# Swaps in a nanobody against a Streptomyces ester cyclase

Target, an ester cyclase from Streptomyces: MTSTHPNALKLRELYADLSRIGEFVHDDVVLHPATRAVDPAVGDQVGREAVVEWERELLGATGDTLVMNVQDITANDQFGTVLGTLEGRFGDVPFAQAFCGVWRFENGKVTEHWENIYTPDLLASLVQVAPSRA

Starting nanobody, numbered sequentially like the target: QVKLEESGGGLVQAGGSLRLSCAASGRTDDISAMGWFRQTPGKERELVAAIAWRSGTTHYADSVKGRFTISRDNAKSTVYLQMNSLKPEDTAVYYCAAISFQRFRLYWGPGTQVTVSS

Predicted complex (target, then binder):
């Protein structure tokens, strides 16, 4: 289940409100976006400001419909993992995915983050996965 | 911004073929994927086919597999949908879509009517 390690507790707070990501990261943080799996031209986000802006744009693009259902958090002094499902809408297109976030820590601050999605056909998952709105 | 313009729709008899084209213009350098959706009255848009822009990886709805083929011409920023063995159930407005993951944007064309008569 969820670890009681301080870094695991930080990740639970972060996933409760992604707009707070700037509070958890080192100045030189690097974020590796999940969409790099579909489009290799999607670049890494380097530095606190870029990472904060990336998360803000994600939340805005989903019209605040993004819900991250965390199922497990495990961490130690150097790494944390977050497993769960996410869902929302990108414009008129619903999505729902299993995800795994991998986080590197130094002295209780995030230095690197890998966003990952587990679907075998990522393109279809990003444009057609959730039931239509009723 | 990106502007999408579809062409190639129309009326065709069952068993026939049509080829849809969608040209993207404007700021097309960050397009990550393009595809086709369709919509019948009273229903939500449904994905028909999609293609990852750089890799060429494709995906098709089960209802069109083996009959429809998506392709792209990156130099022209254009995606094509070859629709063969058309059925009356394929009657819909077909919408071109483009997505930029870098810009967090989904773009839609105005749609083109495809009507398949029995």
């Amino acid at each position: 289940m969820t670890s009681t390690h301080p870094n695991a507790l930080k990740l639970r707070e972060l996933y409760a409100d992604l707009s707070r990501i700037g509070e958890f990261v080192h100045d030189d943080v690097v974020l590796h976006p999940a969409t790099r799996a579909v489009d290799p031209a999607v670049g890494d986000q380097v530095g606190r400001e870029a990472v904060v802006e990336w998360e803000r744009e994600l939340l805005g693009a989903t019209g605040d419909t993004l819900v991250m259902n965390v199922q497990d958090i495990t961490a130690n002094d150097q790494f944390g993992t977050v497993l769960g499902t996410l869902e929302g809408r990108f414009g008129d297109v619903p999505f729902a995915q299993a995800f795994c976030g991998v986080w590197r820590f130094e002295n209780g601050k995030v230095t690197e983050h890998w966003e990952n999605i587990y679907t075998p056909d990522l393109l279809a998952s990003l444009v057609q996965v959730a039931p239509s709105r009723a | 911004q990106v502007k999408l313009e579809e062409s190639g729709g129309g009326l065709v008899q069952a068993g026939g073929s049509l080829r849809l084209s969608c040209a993207a213009s404007g700021r097309t350098d960050d397009i990550s994927a393009m595809g086709w959706f369709r919509q019948t009255p009273g229903k939500e848009r449904e994905l028909v086919a999609a293609i990852a822009w750089r890799s060429g990886t494709t995906h098709y709805a089960d209802s069109v597999k083996g009959r429809f083929t998506i392709s792209r011409d990156n130099a022209k920023s254009t995606v094509y949908l070859q629709m063969n063995s058309l059925k009356p159930e394929d009657t819909a407005v077909y919408y071109c879509a483009a997505i930029s993951f870098q810009r967090f944007r989904l773009y839609w064309g105005p749609g083109t009517q495809v009507t398949v008569s029995s």

All structures and binding outcomes here are computational predictions, and none has been measured.

## L106->W

Problem: What does L106->W do in the binder's CDR3?

Solution: Predicted affinity rises, and the swap is kept. Leucine rests against target strand residues F90 and V93. Tryptophan keeps F90, leaves V93 and reaches loop residues A130 and P131, probably helped by its broad ring. The pose shifts, and binder framework residue R45 gains hydrogen bonds to the target backbone at Q128 and A130.

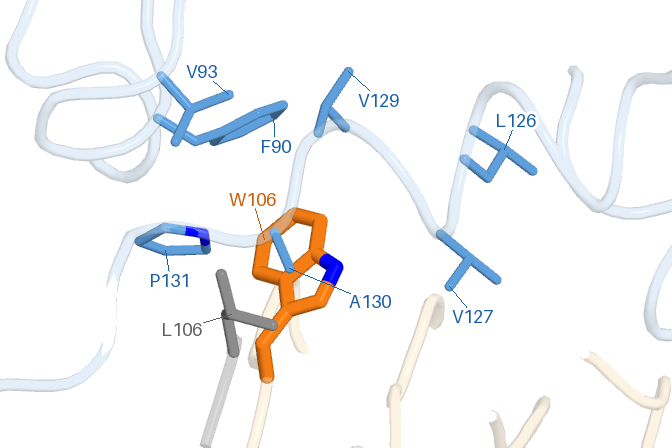
L106->W near target F90, V93, A130 and P131, with the old side chain gray, the new one orange and target residues blue. These views use one predicted model apiece and draw its polar contacts as dashes; the discussion ignores those that don't recur across predictions.

## F104->L

Problem: How does F104->L, also in CDR3, compare with the best design so far?

Solution: The candidate is predicted to bind more weakly, so F104 stays. Phenylalanine lies against target helix residues W54, E57, L58 and A61, while leucine misses W54. The smaller, nonaromatic side chain may cover this surface less well.

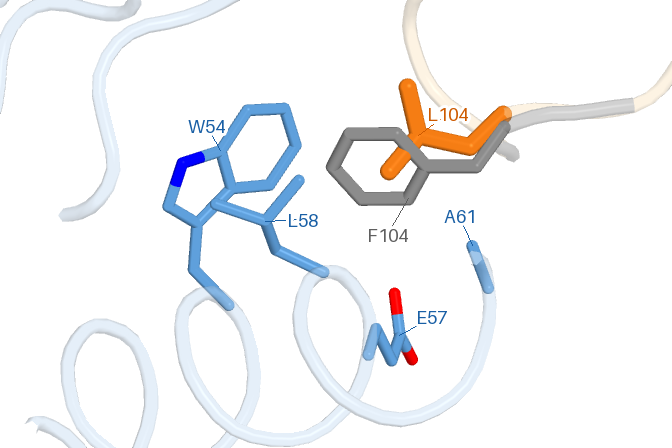
F104->L beside target W54, E57, L58 and A61.

## F101->I

Problem: What follows from F101->I in CDR3?

Solution: Binding is predicted to tighten, making this the best design so far. Isoleucine retains phenylalanine's contacts with target T35, V38 and L126 and adds V42. Binder W106 also gains a hydrogen bond to the target's L126 backbone. A compact, branched side chain seems to fit better among these helix residues.

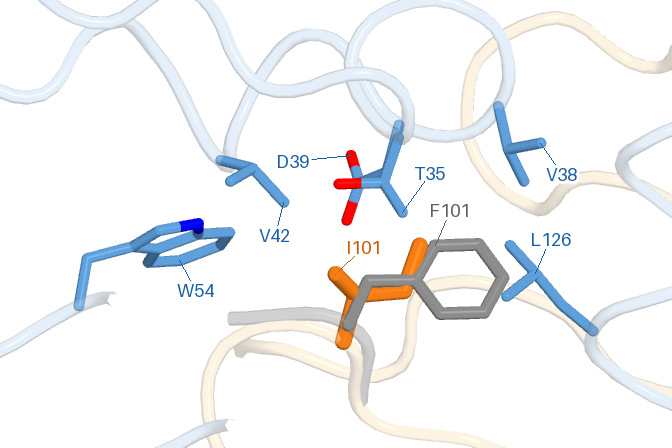
F101->I among target T35, V38, V42 and L126.

## F104->Y

Problem: What happens when F104->Y adds a hydroxyl to the binder's ring?

Solution: Predicted affinity holds about steady, and F104 remains. Tyrosine contacts target E57, L58 and A61 but, like leucine, loses W54. That suggests a large ring matters more here than the W54 contact itself.

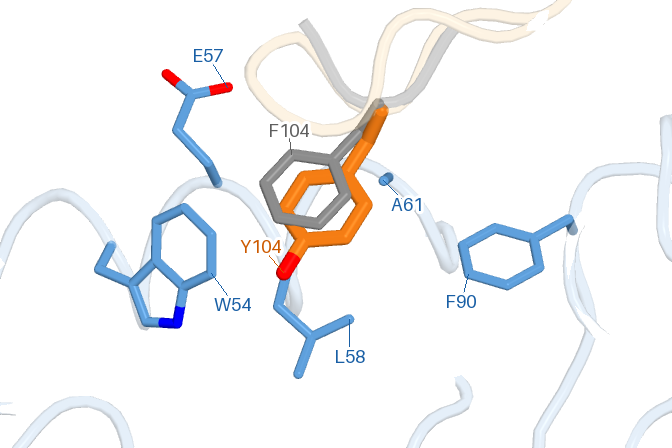
F104->Y beside target W54, E57, L58 and A61.

## Q102->Y

Problem: How does the binder fare with Q102->Y in CDR3?

Solution: Predicted affinity falls, and the swap is dropped. Both glutamine and tyrosine only graze target V42, so the added bulk finds no new partner. The contacts do not explain the decline.

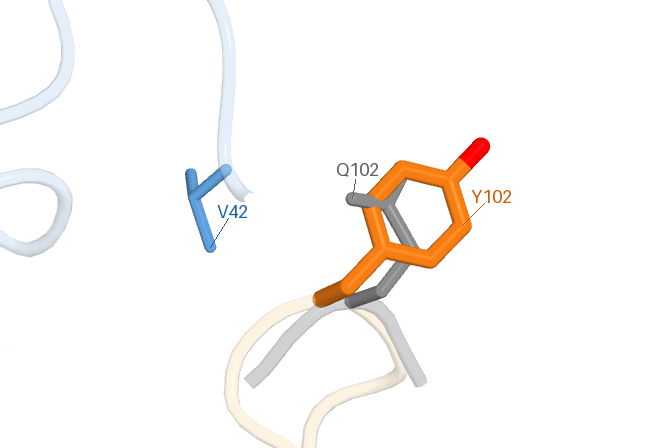
Q102->Y near target V42.

## H59->Y

Problem: What is the effect of H59->Y in CDR2?

Solution: Predicted binding is much the same, so H59 stays. Both rings lie against target D121 and A124, but only histidine hydrogen-bonds to D121. That bond appears dispensable.

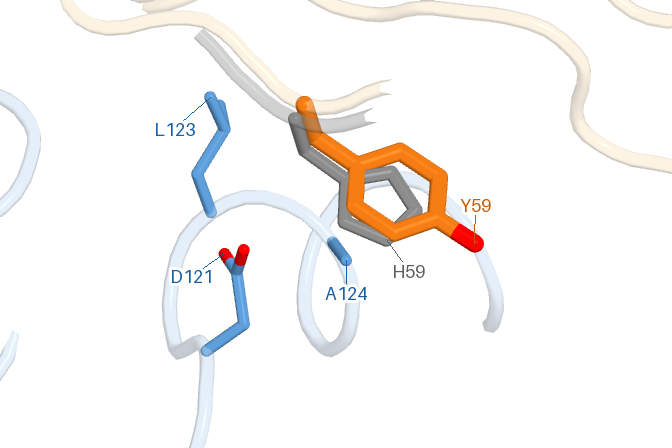
H59->Y beside target D121, L123 and A124.

## A50->M

Problem: What comes of lengthening a CDR2 side chain with A50->M?

Solution: The candidate is predicted to bind far more weakly and is set aside. Alanine touches target L123, and methionine also reaches V127. However, binder L47 loses contact with target A124 and Q128, and binder R45 loses its hydrogen bond to Q128. The longer side chain may push the framework away from this helix.

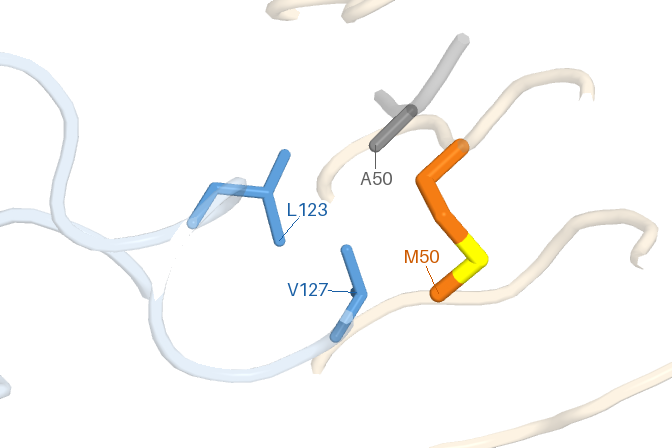
A50->M near target L123 and V127.

## A52->R, I99->Y and F104->I

Problem: What happens when A52->R in CDR2 joins I99->Y and F104->I in CDR3?

Solution: Predicted affinity falls sharply, and none of the swaps is kept. Beforehand, binder A52 touches target L123, I99 touches L126, and F104 covers the helix bearing L58. The candidate cannot be placed reliably, so its contacts are unknown. A charge beside leucine, crowding at 99 or the missing ring at 104 could each contribute.

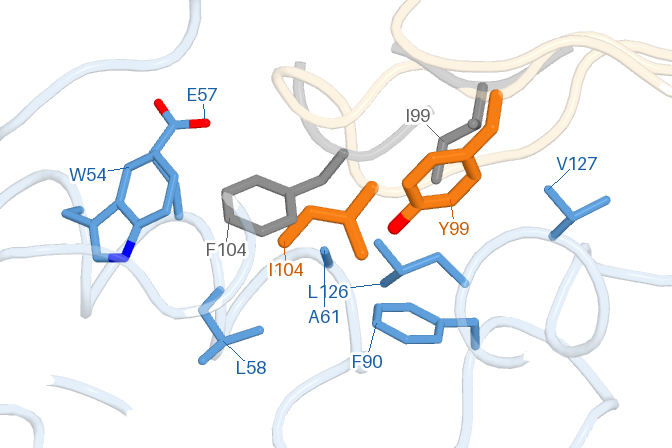
F104->I and I99->Y laid onto the earlier design's pose, near target W54, L58, F90 and L126.

## H59->Y, S100->D and F104->W

Problem: How does H59->Y perform together with the CDR3 swaps S100->D and F104->W?

Solution: The candidate is predicted to bind more tightly, and all three swaps carry forward. Y59 again keeps target D121 and A124 without the hydrogen bond. Neither serine nor aspartate at 100 contacts the target consistently. W104 gives up W54, retains E57, L58 and A61, and adds the hydrophobic F90 and L126. That wider reach is a plausible explanation, but its effect is not isolated from the other swaps.

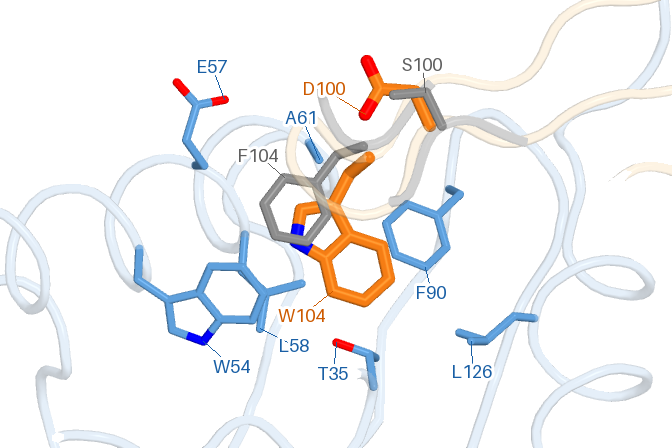
F104->W and S100->D, with target W54, E57, L58, A61, F90 and L126.

## Y59->H, I101->F and Q102->P

Problem: What do Y59->H, I101->F and Q102->P do together in the binder?

Solution: Predicted affinity drops steeply, leaving the best design so far unchanged. H59 regains its hydrogen bond to target D121, F101 loses V42, and position 102 moves from W54, which glutamine now touches, to V42. Binder R45 also loses its bonds to the target backbone. Reversing the helpful swap at 101 may contribute, though the combination cannot establish that.

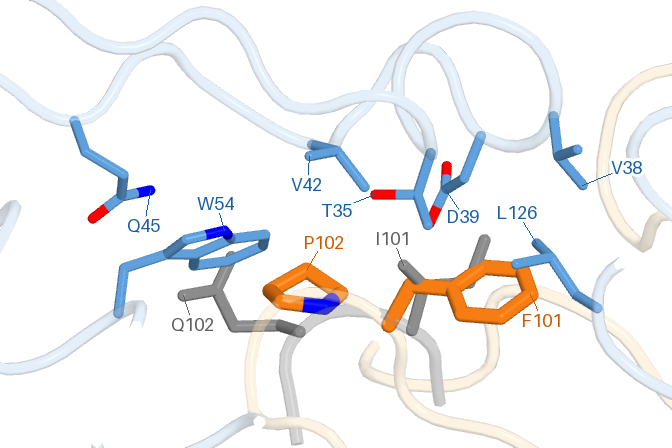
I101->F and Q102->P near target T35, V38, V42, W54 and L126.

## A52->V, Y59->H and W106->L

Problem: How does the binder respond to A52->V, Y59->H and W106->L?

Solution: Much weaker binding is predicted, and the candidate is discarded. In the best design so far, A52 brushes target V38 and L123, and Y59 meets D121 and A124. W106 spans F90, V129, A130 and P131 and hydrogen-bonds to the L126 backbone. No dependable pose emerges after the swaps. Losing tryptophan is a likely factor given its earlier benefit, but the other swaps may share responsibility.

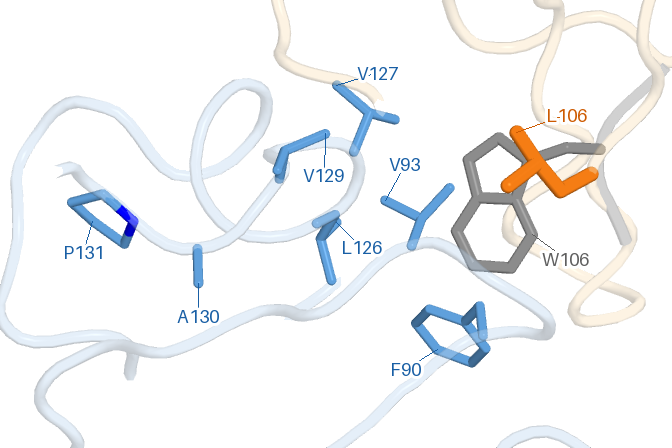
W106->L near target F90, L126, V129, A130 and P131.

## Y59->F

Problem: What changes when Y59->F removes a hydroxyl from CDR2?

Solution: Predicted affinity hardly moves, so Y59 is retained. Phenylalanine touches target D121 and A124 just as tyrosine does, suggesting that the hydroxyl adds little.

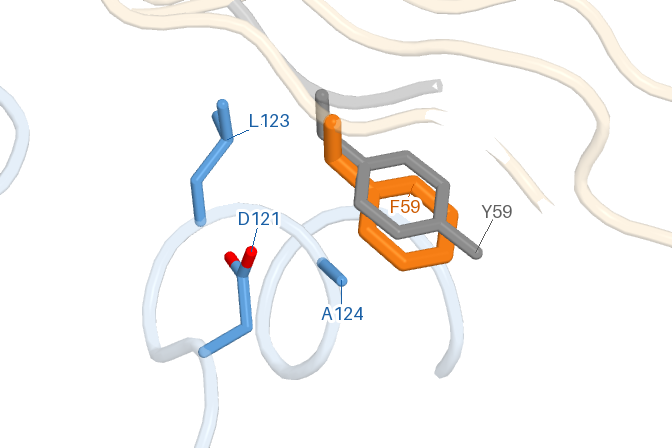
Y59->F beside target D121, L123 and A124.

## Q102->P

Problem: What does Q102->P do alone in CDR3?

Solution: The candidate is predicted to bind about as tightly, and Q102 stays. Proline trades contact with target W54 for V42. The loop apparently tolerates its rigidity, so proline alone does not account for the earlier decline with Y59->H and I101->F.

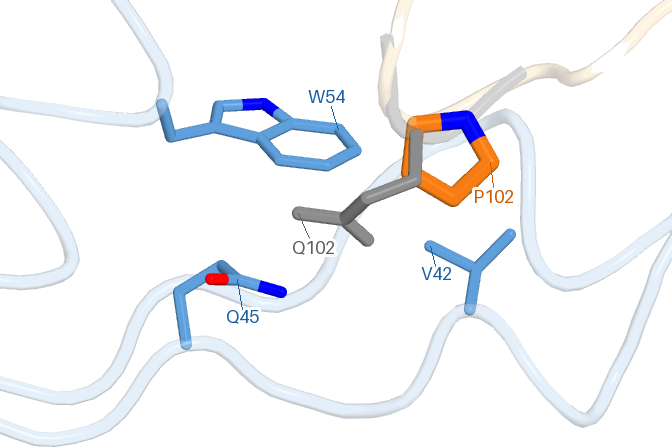
Q102->P near target V42, Q45 and W54.

## W106->V

Problem: What is the result of W106->V in CDR3?

Solution: Predicted affinity plunges, and W106 is kept. Valine touches only target A130, giving up F90, V129, P131 and the hydrogen bond to L126. Binder R45 and W108 lose their bonds to the target backbone too. Tryptophan, whose ring NH can donate a hydrogen bond, seems to hold this stretch of the target against the framework.

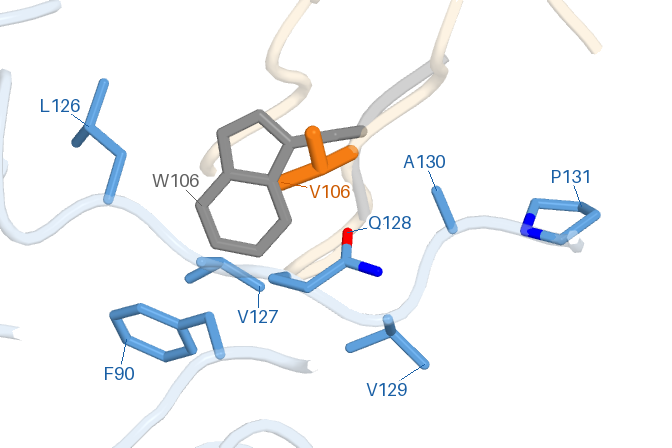
W106->V near target F90, L126, V129, A130 and P131.

## I31->V

Problem: How does I31->V in CDR1 compare?

Solution: Predicted binding is essentially unchanged, and I31 remains. Either side chain makes only glancing contact with target D39, so trimming it probably removes little from the interface.

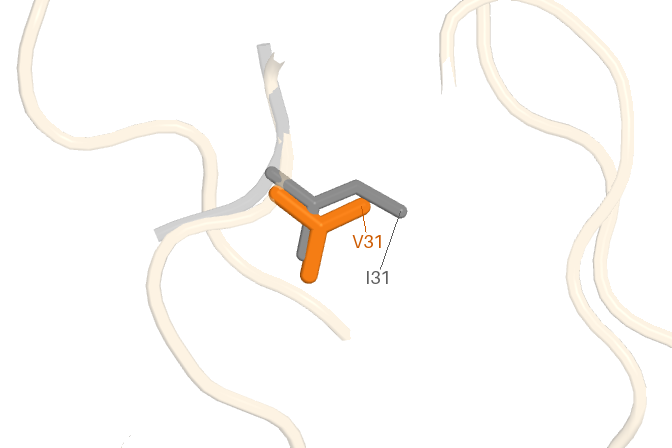
I31->V, with no target residue close enough to be drawn.

## What this target wants from a binder

The best design overall carries H59->Y, S100->D, F101->I, F104->W and L106->W. It has a confidently modelled interface and is predicted to bind far more tightly than the starting nanobody.

Final sequence: QVKLEESGGGLVQAGGSLRLSCAASGRTDDISAMGWFRQTPGKERELVAAIAWRSGTTYYADSVKGRFTISRDNAKSTVYLQMNSLKPEDTAVYYCAAIDIQRWRWYWGPGTQVTVSS

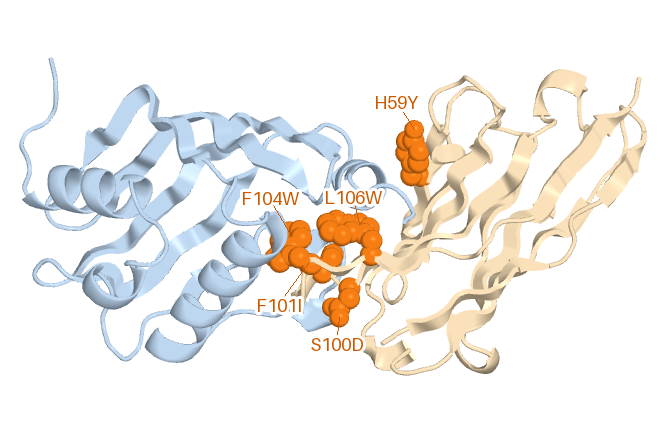
The final complex, with the target pale blue, the binder pale orange and the side chains that differ from the start as orange spheres.

The predictions favor a largely hydrophobic CDR3 gathered around target L126. They favor tryptophan at binder 106, reaching F90 and V129 through P131, and isoleucine over phenylalanine at 101, among T35, V38 and V42. Position 104 appears to need an aromatic ring against the helix bearing L58, with tryptophan's advantage seen only in combination.

Binder R45 and W108 hydrogen-bond to the target backbone, while S32 forms a hydrogen bond and R54 a salt bridge with target D39, though none of these is swapped. Histidine, tyrosine and phenylalanine serve similarly at binder 59, as do glutamine and proline at 102 and isoleucine and valine at 31.

The predictions argue against replacing the binder's rings at 104 and 106 with smaller aliphatic side chains, placing tyrosine at 102, or enlarging A50 to methionine beside target L123 and V127.